# Designing an antibody Fv against ThiS

The target is thiamine biosynthesis protein ThiS from bacterium B17: MKLVVNGNQYEHNGEGTISSLLGELQIECTKAAVMVNDSVVKRDQHSSAGLKPGDRVEILTFAAGG

The starting Fv, with heavy chain (HC) and light chain (LC) each numbered sequentially, is: VH: QVQLQQPGAELVQPGTSVRLSCKASGYTFTDYIMHWVKQRPGQGLEWIGEIDPDNGNTNYNEKFKTKATLTVDKSSSTAYMQLSSLTSEDSAVYYCTRSDKLGYPFPYWGQGTLVTVSA VL: DIQMTQSPASLSASVGETVTITCRASGNVGIYLAWYQQKQGKSPQLLVYNLDFLADGVPSRFSGSESGTQYSLKINSLQPEDFGSYYCQHYRDGRWTFGSGTKLELK

Computed backbone of the complex, before any changes:
């Protein structure tokens, strides 16, 4: 399905969950904050929350320290 | 360890300019964004602006666009902020603080420079 | 610009109490939210970033949350070292805005 991830067009080829999207992007699930269409999705819902074609996904990761 | 070193105080006269320094150590200076924050005595925090040390690109709070000028010296890992046309409203503590280029919080802060503009 | 209205401006509490500090945003800032602690005469310290992640070394008695455009910092079982000032901050769309602050004082 086609998504917009951090402002860029992205073709998601996984199960259509936030967890599968993070896995495709090689982003550690425990270190990601996610919004879908301007709504926060809590980390305990990442494996159950479904994505739809055209969804706008914003992902923040933060590596602590220098 | 990450350190941002600032002078403790600057005493300056109205109508003049001052250049504040922030010397970074313990990390790769050009990999992170440097920010400046103002705090008047007993008041809250105000974001002044940011500079990317790798390319010199700046972004300013509109309130400070004519007051502050941000620069860097890559060879000394030092960020600078020049404050122009000083008035008593510029008397404050000025912090430098660092963010990464992803997920922009401020985990490291300098100790602040107290600028006193004396009449 | 999205403004952050922080409340209360000051709060008195005893050691062992649970307190909540709130910021209301004039627009949606979502996950682009942080909380800072500032002790008297010291620089601010990051507590919470990206809405609800604890910064390194921050005890688990601190937590961040949201409901709509309202963002909260909760401190369970206050300790003596928790007294000081607290600031929210948003950083959505290259805009950096601090809340007005909450002074947390020992009763």
């Amino acid at each position: 399905m086609k998504l917009v991830v951090n402002g860029n067009q992205y073709e998601h080829n996984g199960e259509g969950t936030i967890s599968s999207l993070l896995g495709e992007l090689q982003i550690e699930c425990t270190k990601a904050a996610v919004m879908v269409n301007d709504s926060v999705v809590k980390r305990d819902q990442h494996s159950s929350a479904g994505l739809k074609p055209g969804d706008r996904v914003e992902i923040l990761t933060f590596a602590a320290g220098g | 360890q990450v350190q941002l070193q600032q002078p403790g105080a600057e005493l300056v006269q109205p109508g003049t300019s001052v250049r504040l320094s922030c010397k970074a150590s313990g990390y790769t200076f050009t990999d992170y964004i440097m920010h400046w924050v103002k705090q008047r005595p007993g008041q809250g925090l105000e974001w002044i602006g940011e500079i990317d040390p790798d390319n010199g690109n700046t972004n300013y709070n509109e309130k400070f666009k004519t007051k502050a000028t941000l620069t860097v010296d890559k060879s000394s890992s030092t960020a600078y902020m020049q404050l122009s046309s000083l008035t008593s409203e510029d008397s404050a503590v000025y912090y430098c603080t660092r963010s990464d280029k992803l997920g922009y919080p401020f985990p490291y802060w300098g100790q602040g420079t107290l600028v006193t503009v004396s009449a | 610009d999205i403004q952050m209205t922080q409340s209360p401006a000051s709060l008195s509490a005893s050691v062992g109490e649970t307190v909540t500090i709130t910021c209301r945003a004039s627009g949606n800032v979502g996950i682009y939210l942080a909380w800072y602690q500032q002790k008297q005469g010291k620089s601010p310290q990051l507590l919470v970033y990206n809405l609800d992640f604890l910064a390194d070394g921050v005890p688990s008695r601190f937590s961040g949350s949201e409901s709509g455009t309202q963002y909260s910092l909760k401190i369970n079982s206050l300790q003596p070292e928790d007294f000081g000032s607290y600031y929210c901050q948003h950083y959505r769309d290259g805009r950096w805005t601090f809340g007005s602050g909450t002074k947390l004082e020992l009763k």

Every structure and every effect on binding described here comes from calculation, with no experimental measurement behind it.

## CDR-L1 and the heavy-chain loops

What happens with HC L102->D in CDR-H3 and LC I31->L in CDR-L1? Predicted affinity decreases sharply, so the starting design remains the current lead. Neither residue at HC 102 holds a contact. LC L31 covers the same target patch as isoleucine (A33, V34, M35, V40 and L60), but neighboring LC Y32 loses target M35. Moving the side-chain branch may disturb this hydrophobic fit, though the new aspartate could also contribute.

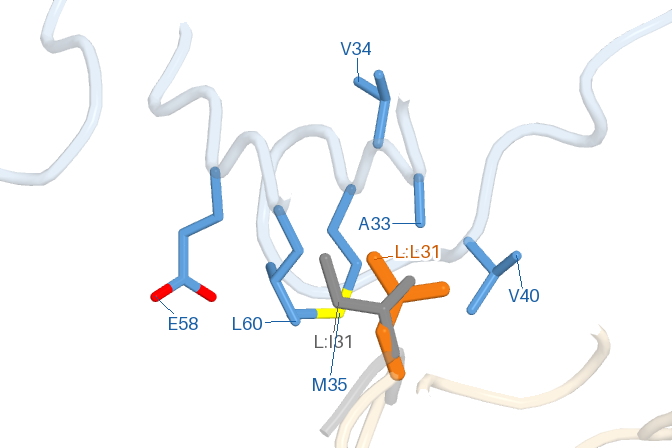
LC I31->L beside target A33, V34, M35, V40, E58 and L60, with the old side chain gray, the new one orange and the target blue. Dashes in these pictures mark polar contacts in a single prediction; the text goes by what most predictions agree on, which may be fewer bonds.

How do HC Y32->N in CDR-H1 and HC R98->I in CDR-H3 fare? They rank about the same and are not kept. HC 32 has no stable contact either way, and isoleucine gives up only the arginine's faint touch on target G65. Elsewhere, LC E66 gains a salt bridge to target K42, without evident net benefit.

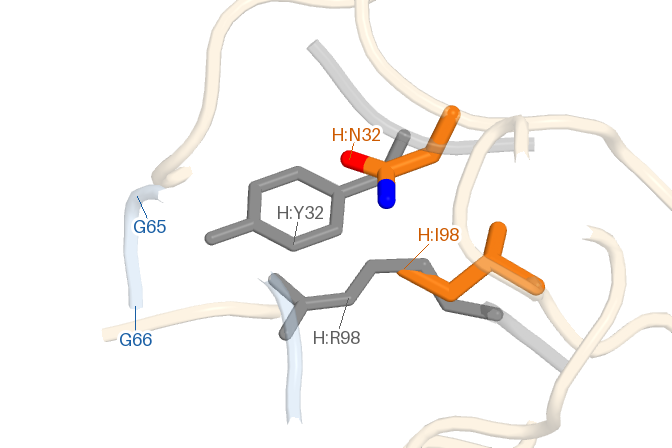
HC Y32->N and R98->I near target G65 and G66.

What about LC N28->R in CDR-L1 with LC D93->N in CDR-L3? Computed binding goes up, and this becomes the current lead. LC 28 trades a hydrogen bond to the backbone of target D38 for a light brush against D38 and S39, while LC 93 stays out of contact. Both substitutions make the binder more positive, which may suit target D38 and E58, but neither is tested alone.

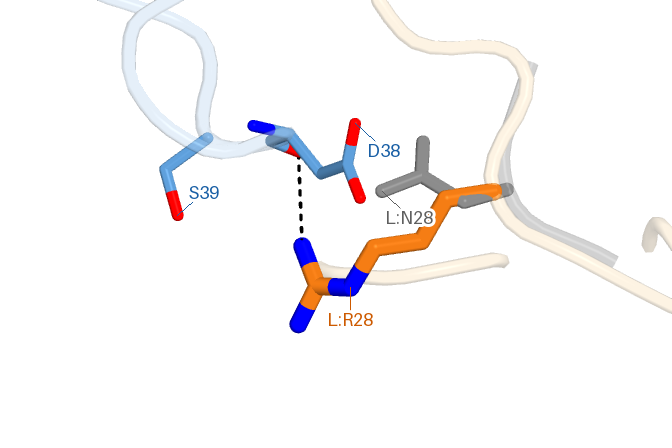
LC N28->R beside target D38 and S39.

## Around CDR-H3

Does anything change with HC D54->E in CDR-H2 and HC L102->Y? The ranking holds roughly level, and the current lead stays. HC 54 makes no lasting contact with either acidic side chain. HC L102 grazes target L60, and the tyrosine finds no steady partner, so little is exchanged.

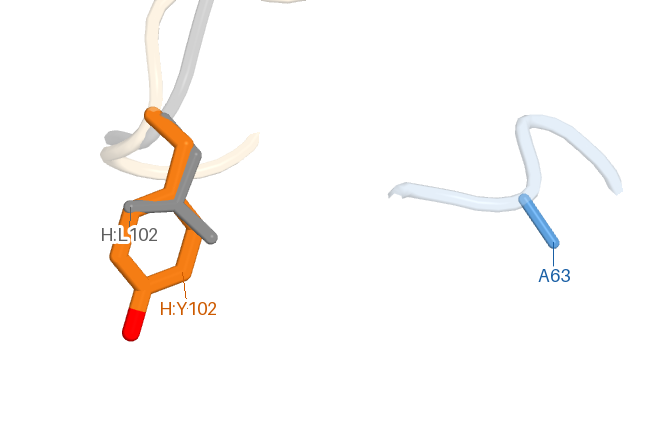
HC L102->Y near target A63.

And HC L102->Y alone? Predicted affinity is again essentially unchanged, and the substitution is left behind. The tyrosine still settles against nothing. Nearby HC Y104 gains packing and a backbone hydrogen bond at target T61, yet those additions do not lift the ranking.

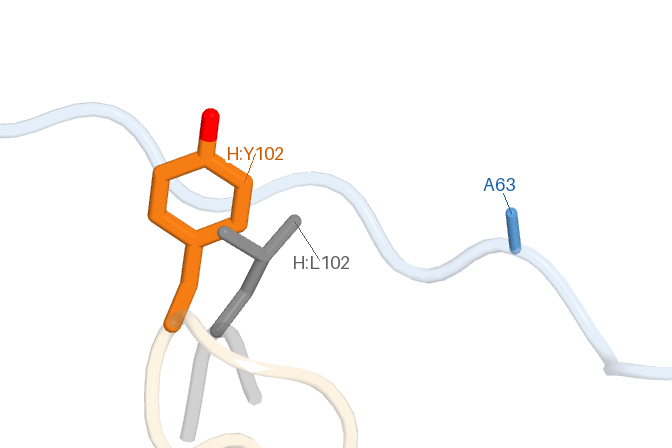
The single substitution HC L102->Y near target A63.

What if HC D54->E and L102->Y come with HC D52->N in CDR-H2 and LC G94->N in CDR-L3? The design ranks better, and all four pass into the current lead. HC Y102 now rests against target T61 and F62. HC D100 also meets F62, and HC R98 hydrogen-bonds to the backbone of target A64 and G65. HC 52, HC 54 and LC 94 remain out of contact. Since the first pair is neutral by itself, one or both asparagines may help CDR-H3 settle indirectly.

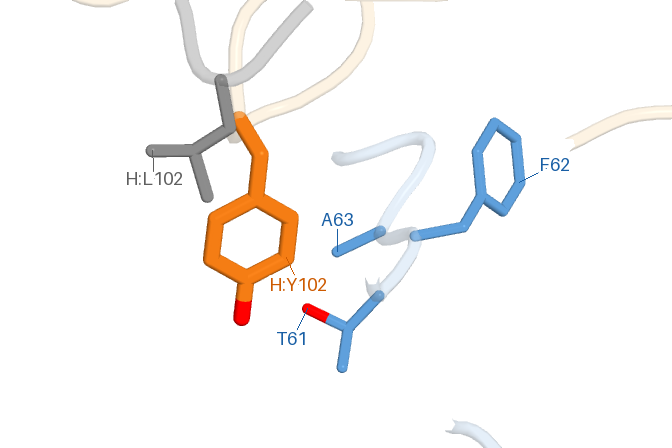
HC L102->Y with target T61, F62 and A63.

Where do HC Y104->I, P105->V and Y108->I, all in CDR-H3, take us alongside LC R28->K? Computed binding goes down, and the set is dropped. HC 104 slips to marginal contact with target L60, and HC 108 loses target A64, although HC V105 still meets target F62. LC 28 loosens on target D38. HC D100 also loses its backbone hydrogen bond to target A63, and HC P107 leaves A64. Replacing two rings and a rigid proline plausibly unsettles the loop.

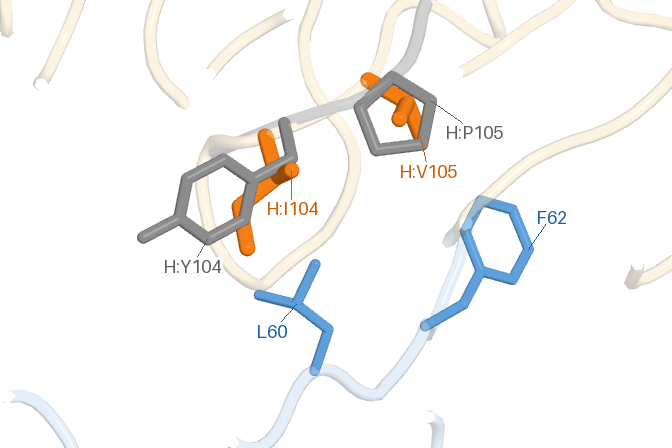
HC Y104->I and P105->V beside target L60 and F62.

How does the calculation treat HC Y102->R with LC Y32->R, N50->A and R92->H, spread across the three light-chain loops? It strongly disfavors them, and none is kept. No reliable bound arrangement emerges, so only the old contacts can guide us. HC Y102 lies against target T61 and F62, and LC Y32 covers target M35, E58 and L60 while hydrogen-bonding to E58. LC N50 touches target L60 and bonds to the T61 backbone, and LC R92 forms salt bridges with target D38 and E58. Disturbing so much together probably overwhelms the interface.

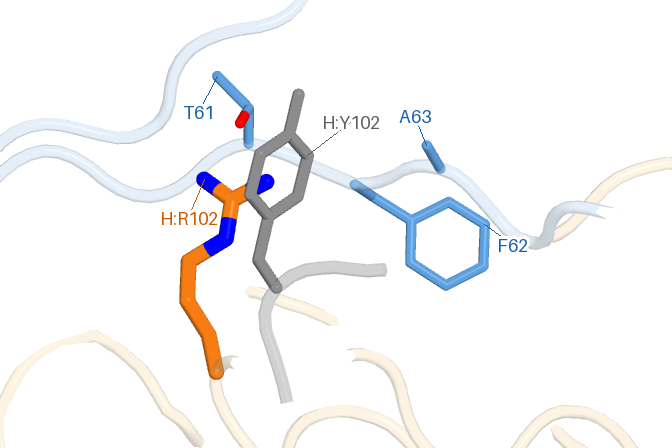
HC Y102->R laid onto the earlier design's pose, with target T61, F62 and A63.

What does HC Y102->R do when paired with HC G26->L in CDR-H1? The design ranks worse and is set aside. Arginine leaves target T61 and F62 and only skims L60 and A63, while HC 26 loses a faint contact with target G66. HC D100 lets go of target F62 and A63, and HC R98 loses its bond to target A64. A flexible, charged side chain may support this loop less well than a ring, though the lost glycine could matter too.

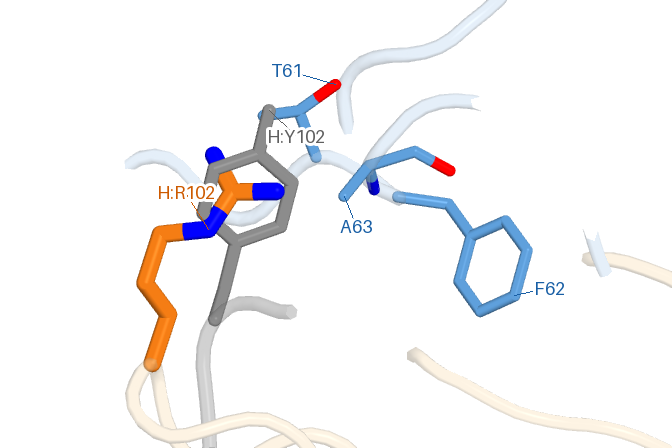
HC Y102->R near target T61, F62 and A63.

## CDR-L2 and the surrounding loops

What follows from HC P107->T in CDR-H3 and LC F53->V in CDR-L2? Predicted affinity decreases steeply, leaving the current lead in place. LC F53 spreads over target K31, A32, A33 and R43, whereas the smaller valine scarcely reaches K31 and R43. HC T107 keeps target F62 but loses A64, and the holds of HC R98 on target A64 and HC K101 on target A63 disappear. A new salt bridge from LC D56 to target K31 apparently cannot offset thinner contact in both regions.

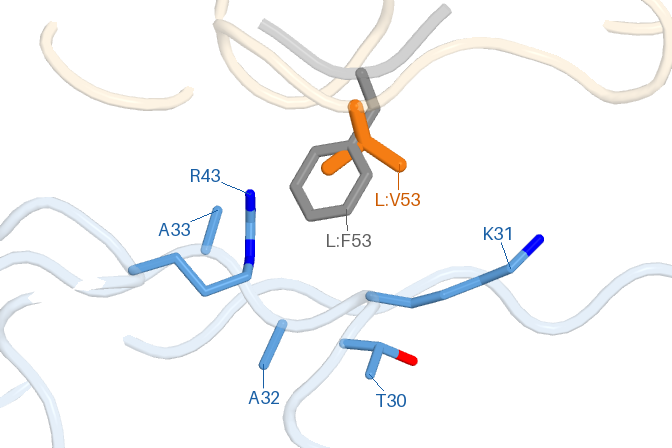
LC F53->V beside target T30, K31, A32, A33 and R43.

How about HC K101->L in CDR-H3, together with LC G30->A in CDR-L1, Y49->H in the framework and L51->V in CDR-L2? This design ranks far worse and is discarded, with its placement on the target uncertain. In the current lead, HC K101 touches target A63 and shares a backbone-to-backbone hydrogen bond with it. LC G30 grazes target M35 and V40, LC Y49 meets target F62, and LC L51 meets V40. Shrinking those last two side chains may weaken hydrophobic packing, but no single cause can be separated out.

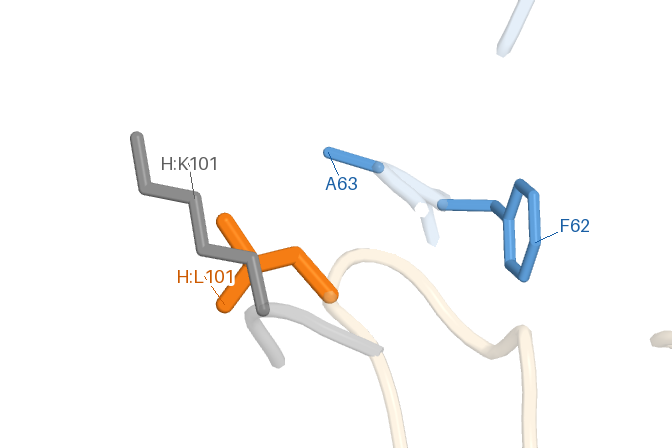
HC K101->L laid onto the earlier design's pose, with target F62 and A63.

Does HC D31->N in CDR-H1 shift the result? Computed binding stays about where it is, and the aspartate is retained. Neither side chain engages the target, so this charge seems to matter little.

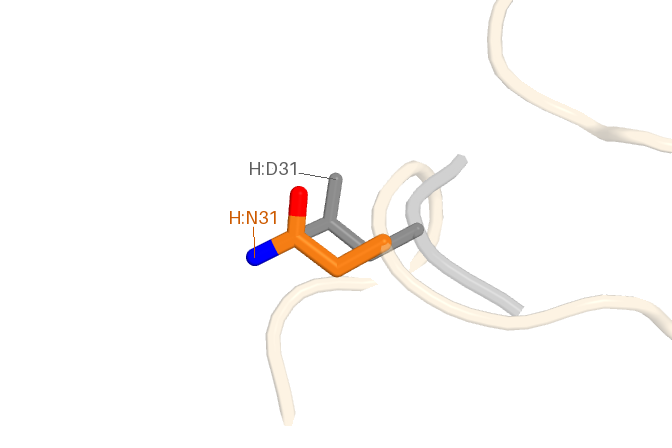
HC D31->N, with no target residue close enough to draw.

What is the effect of HC Y104->W alone? It is disfavored by the calculation, so tyrosine stays. Tyrosine sits against target L60, while tryptophan makes only glancing contact, as isoleucine does earlier. The position seems to need a particular shape, which extra hydrophobic bulk does not supply.

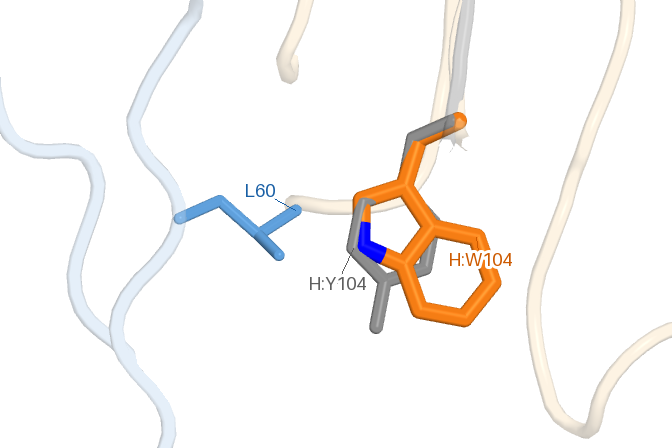
HC Y104->W beside target L60.

How do HC Y108->V and LC Y32->L compare with the current lead? They rank much worse and are not adopted, and the modelled complex is too uncertain to read. HC Y108 normally touches target A64, and LC Y32 spans target M35, E58 and L60. Leucine has neither the flat ring nor the hydroxyl to bond with E58, a plausible cost, although HC 108 also loses its ring.

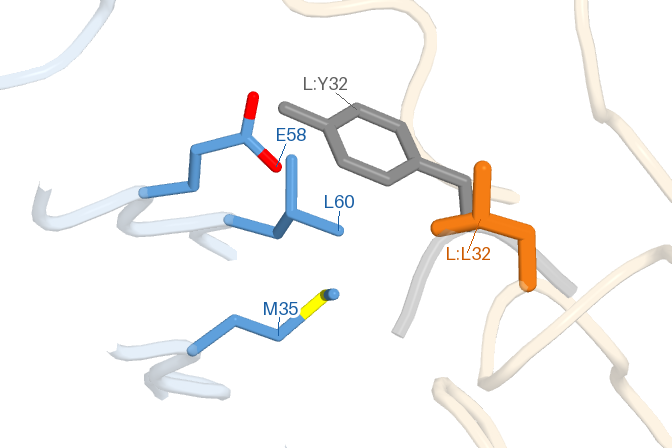
LC Y32->L with target M35, E58 and L60.

## CDR-H1 and the light-chain face

What comes of HC I33->N in CDR-H1? Predicted affinity increases, and the substitution joins the current lead. Neither residue makes a stable target contact, so the contacts do not explain the gain.

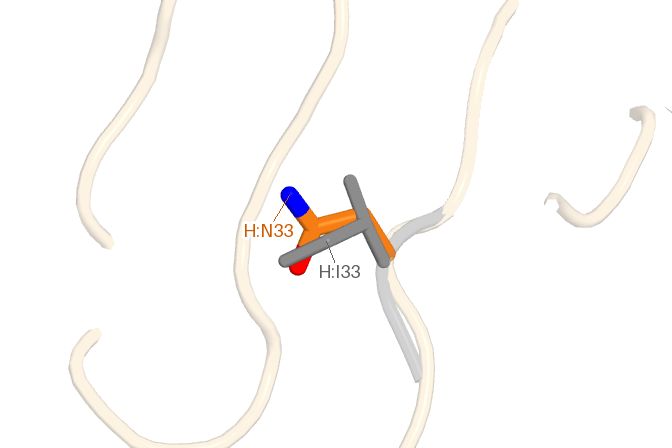
HC I33->N, with no target residue close enough to draw.

What happens when LC R28->N accompanies LC I31->L? Computed binding goes down a long way, and both are rejected. LC N28 recovers its backbone hydrogen bond to target D38, and LC L31 covers the usual patch. However, LC Y32 loses packing against target E58, and HC Y104 loses target L60. Both designs with this leucine cost LC Y32 a contact, suggesting that isoleucine's shape helps position its neighbor.

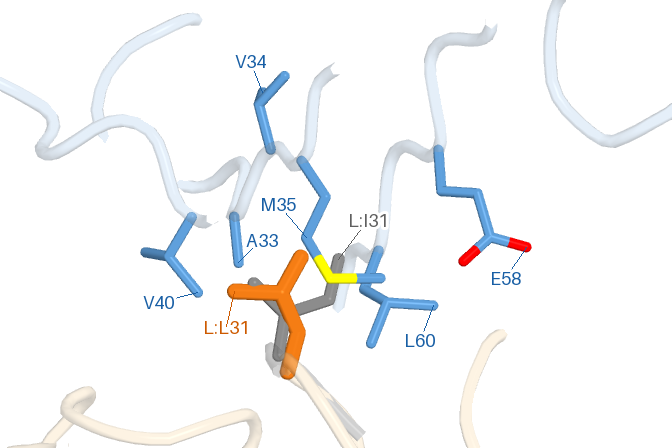
LC I31->L among target A33, V34, M35, V40, E58 and L60.

Where does HC Y102->I land when combined with LC G30->L, Y49->N and L51->D? The calculation heavily disfavors the design and yields no trustworthy binding geometry, so the current lead stands. The substitutions remove the HC Y102 and LC Y49 rings from target F62, add bulk at LC 30 near target M35 and V40, and replace the leucine against V40 with a charge. Any of these could be costly on a hydrophobic surface.

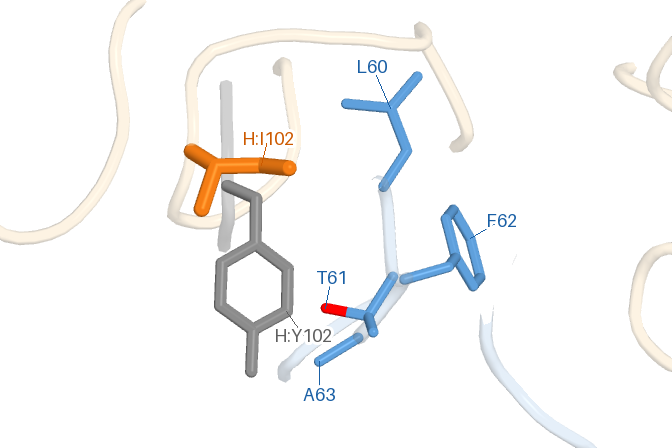
HC Y102->I laid onto the earlier design's pose, with target L60, T61, F62 and A63.

And what of HC Y102->L and Y104->R with LC F53->Y and N93->G? Predicted affinity decreases greatly, and none is carried forward. The pose is again unresolved. The heavy chain gives up rings that meet target L60, T61 and F62, while LC 53 gains a hydroxyl where it faces target K31, A32, A33 and R43. LC N93 has no contact to lose. Weakened CDR-H3 packing is a reasonable suspect, but an unproven one.

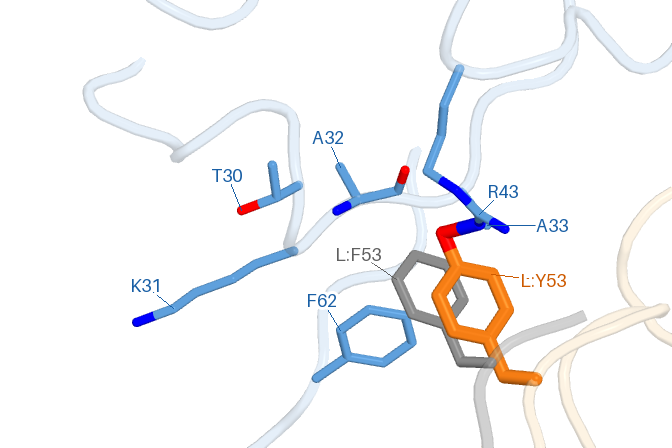
LC F53->Y with target T30, K31, A32, A33, R43 and F62.

## What ThiS asks of a binder

The best design carries HC I33->N, D52->N, D54->E and L102->Y, plus LC N28->R, D93->N and G94->N. It ranks far better than the start, with a confidently predicted interface: VH: QVQLQQPGAELVQPGTSVRLSCKASGYTFTDYNMHWVKQRPGQGLEWIGEINPENGNTNYNEKFKTKATLTVDKSSSTAYMQLSSLTSEDSAVYYCTRSDKYGYPFPYWGQGTLVTVSA VL: DIQMTQSPASLSASVGETVTITCRASGRVGIYLAWYQQKQGKSPQLLVYNLDFLADGVPSRFSGSESGTQYSLKINSLQPEDFGSYYCQHYRNNRWTFGSGTKLELK

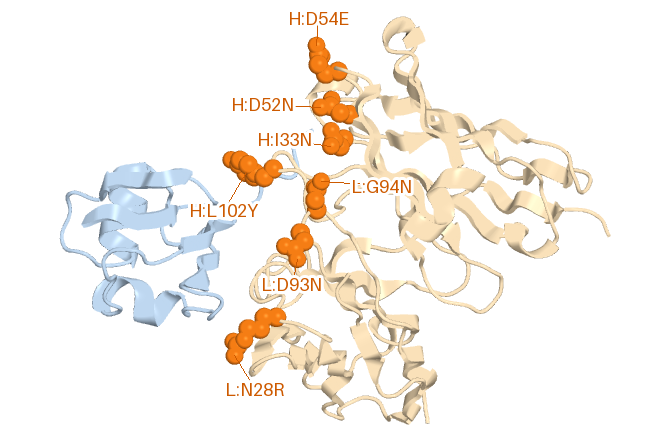
The final complex, with the target pale blue, the binder pale orange and side chains that differ from the start as orange spheres.

On the light chain, the predictions favor beta-branched I31 against the target patch around M35, V40 and L60, with Y32 beside it offering a ring and a hydrogen bond to target E58. They favor broad aromatic cover from LC F53 over target K31 to A33, and hydrophobic contact from LC Y49 and L51 at target F62 and V40. The best design also keeps salt bridges from LC R92 to target D38 and E58, despite nearby target R56, and from LC D52 to target R43.

In CDR-H3, the calculation favors tyrosines at HC 102, 104 and 108 and prolines at HC 105 and 107 along target L60 to A64, while HC R98, D100 and K101 bond to the backbone of the target's tail. Some predicted gains involve asparagines outside direct contact, most clearly HC N33.

The predictions argue against leucine at LC 31, tryptophan at HC 104, and smaller or charged replacements for the contacting rings in the best design. Most of that evidence comes from combined substitutions, so it describes the interface as a whole more firmly than any one position.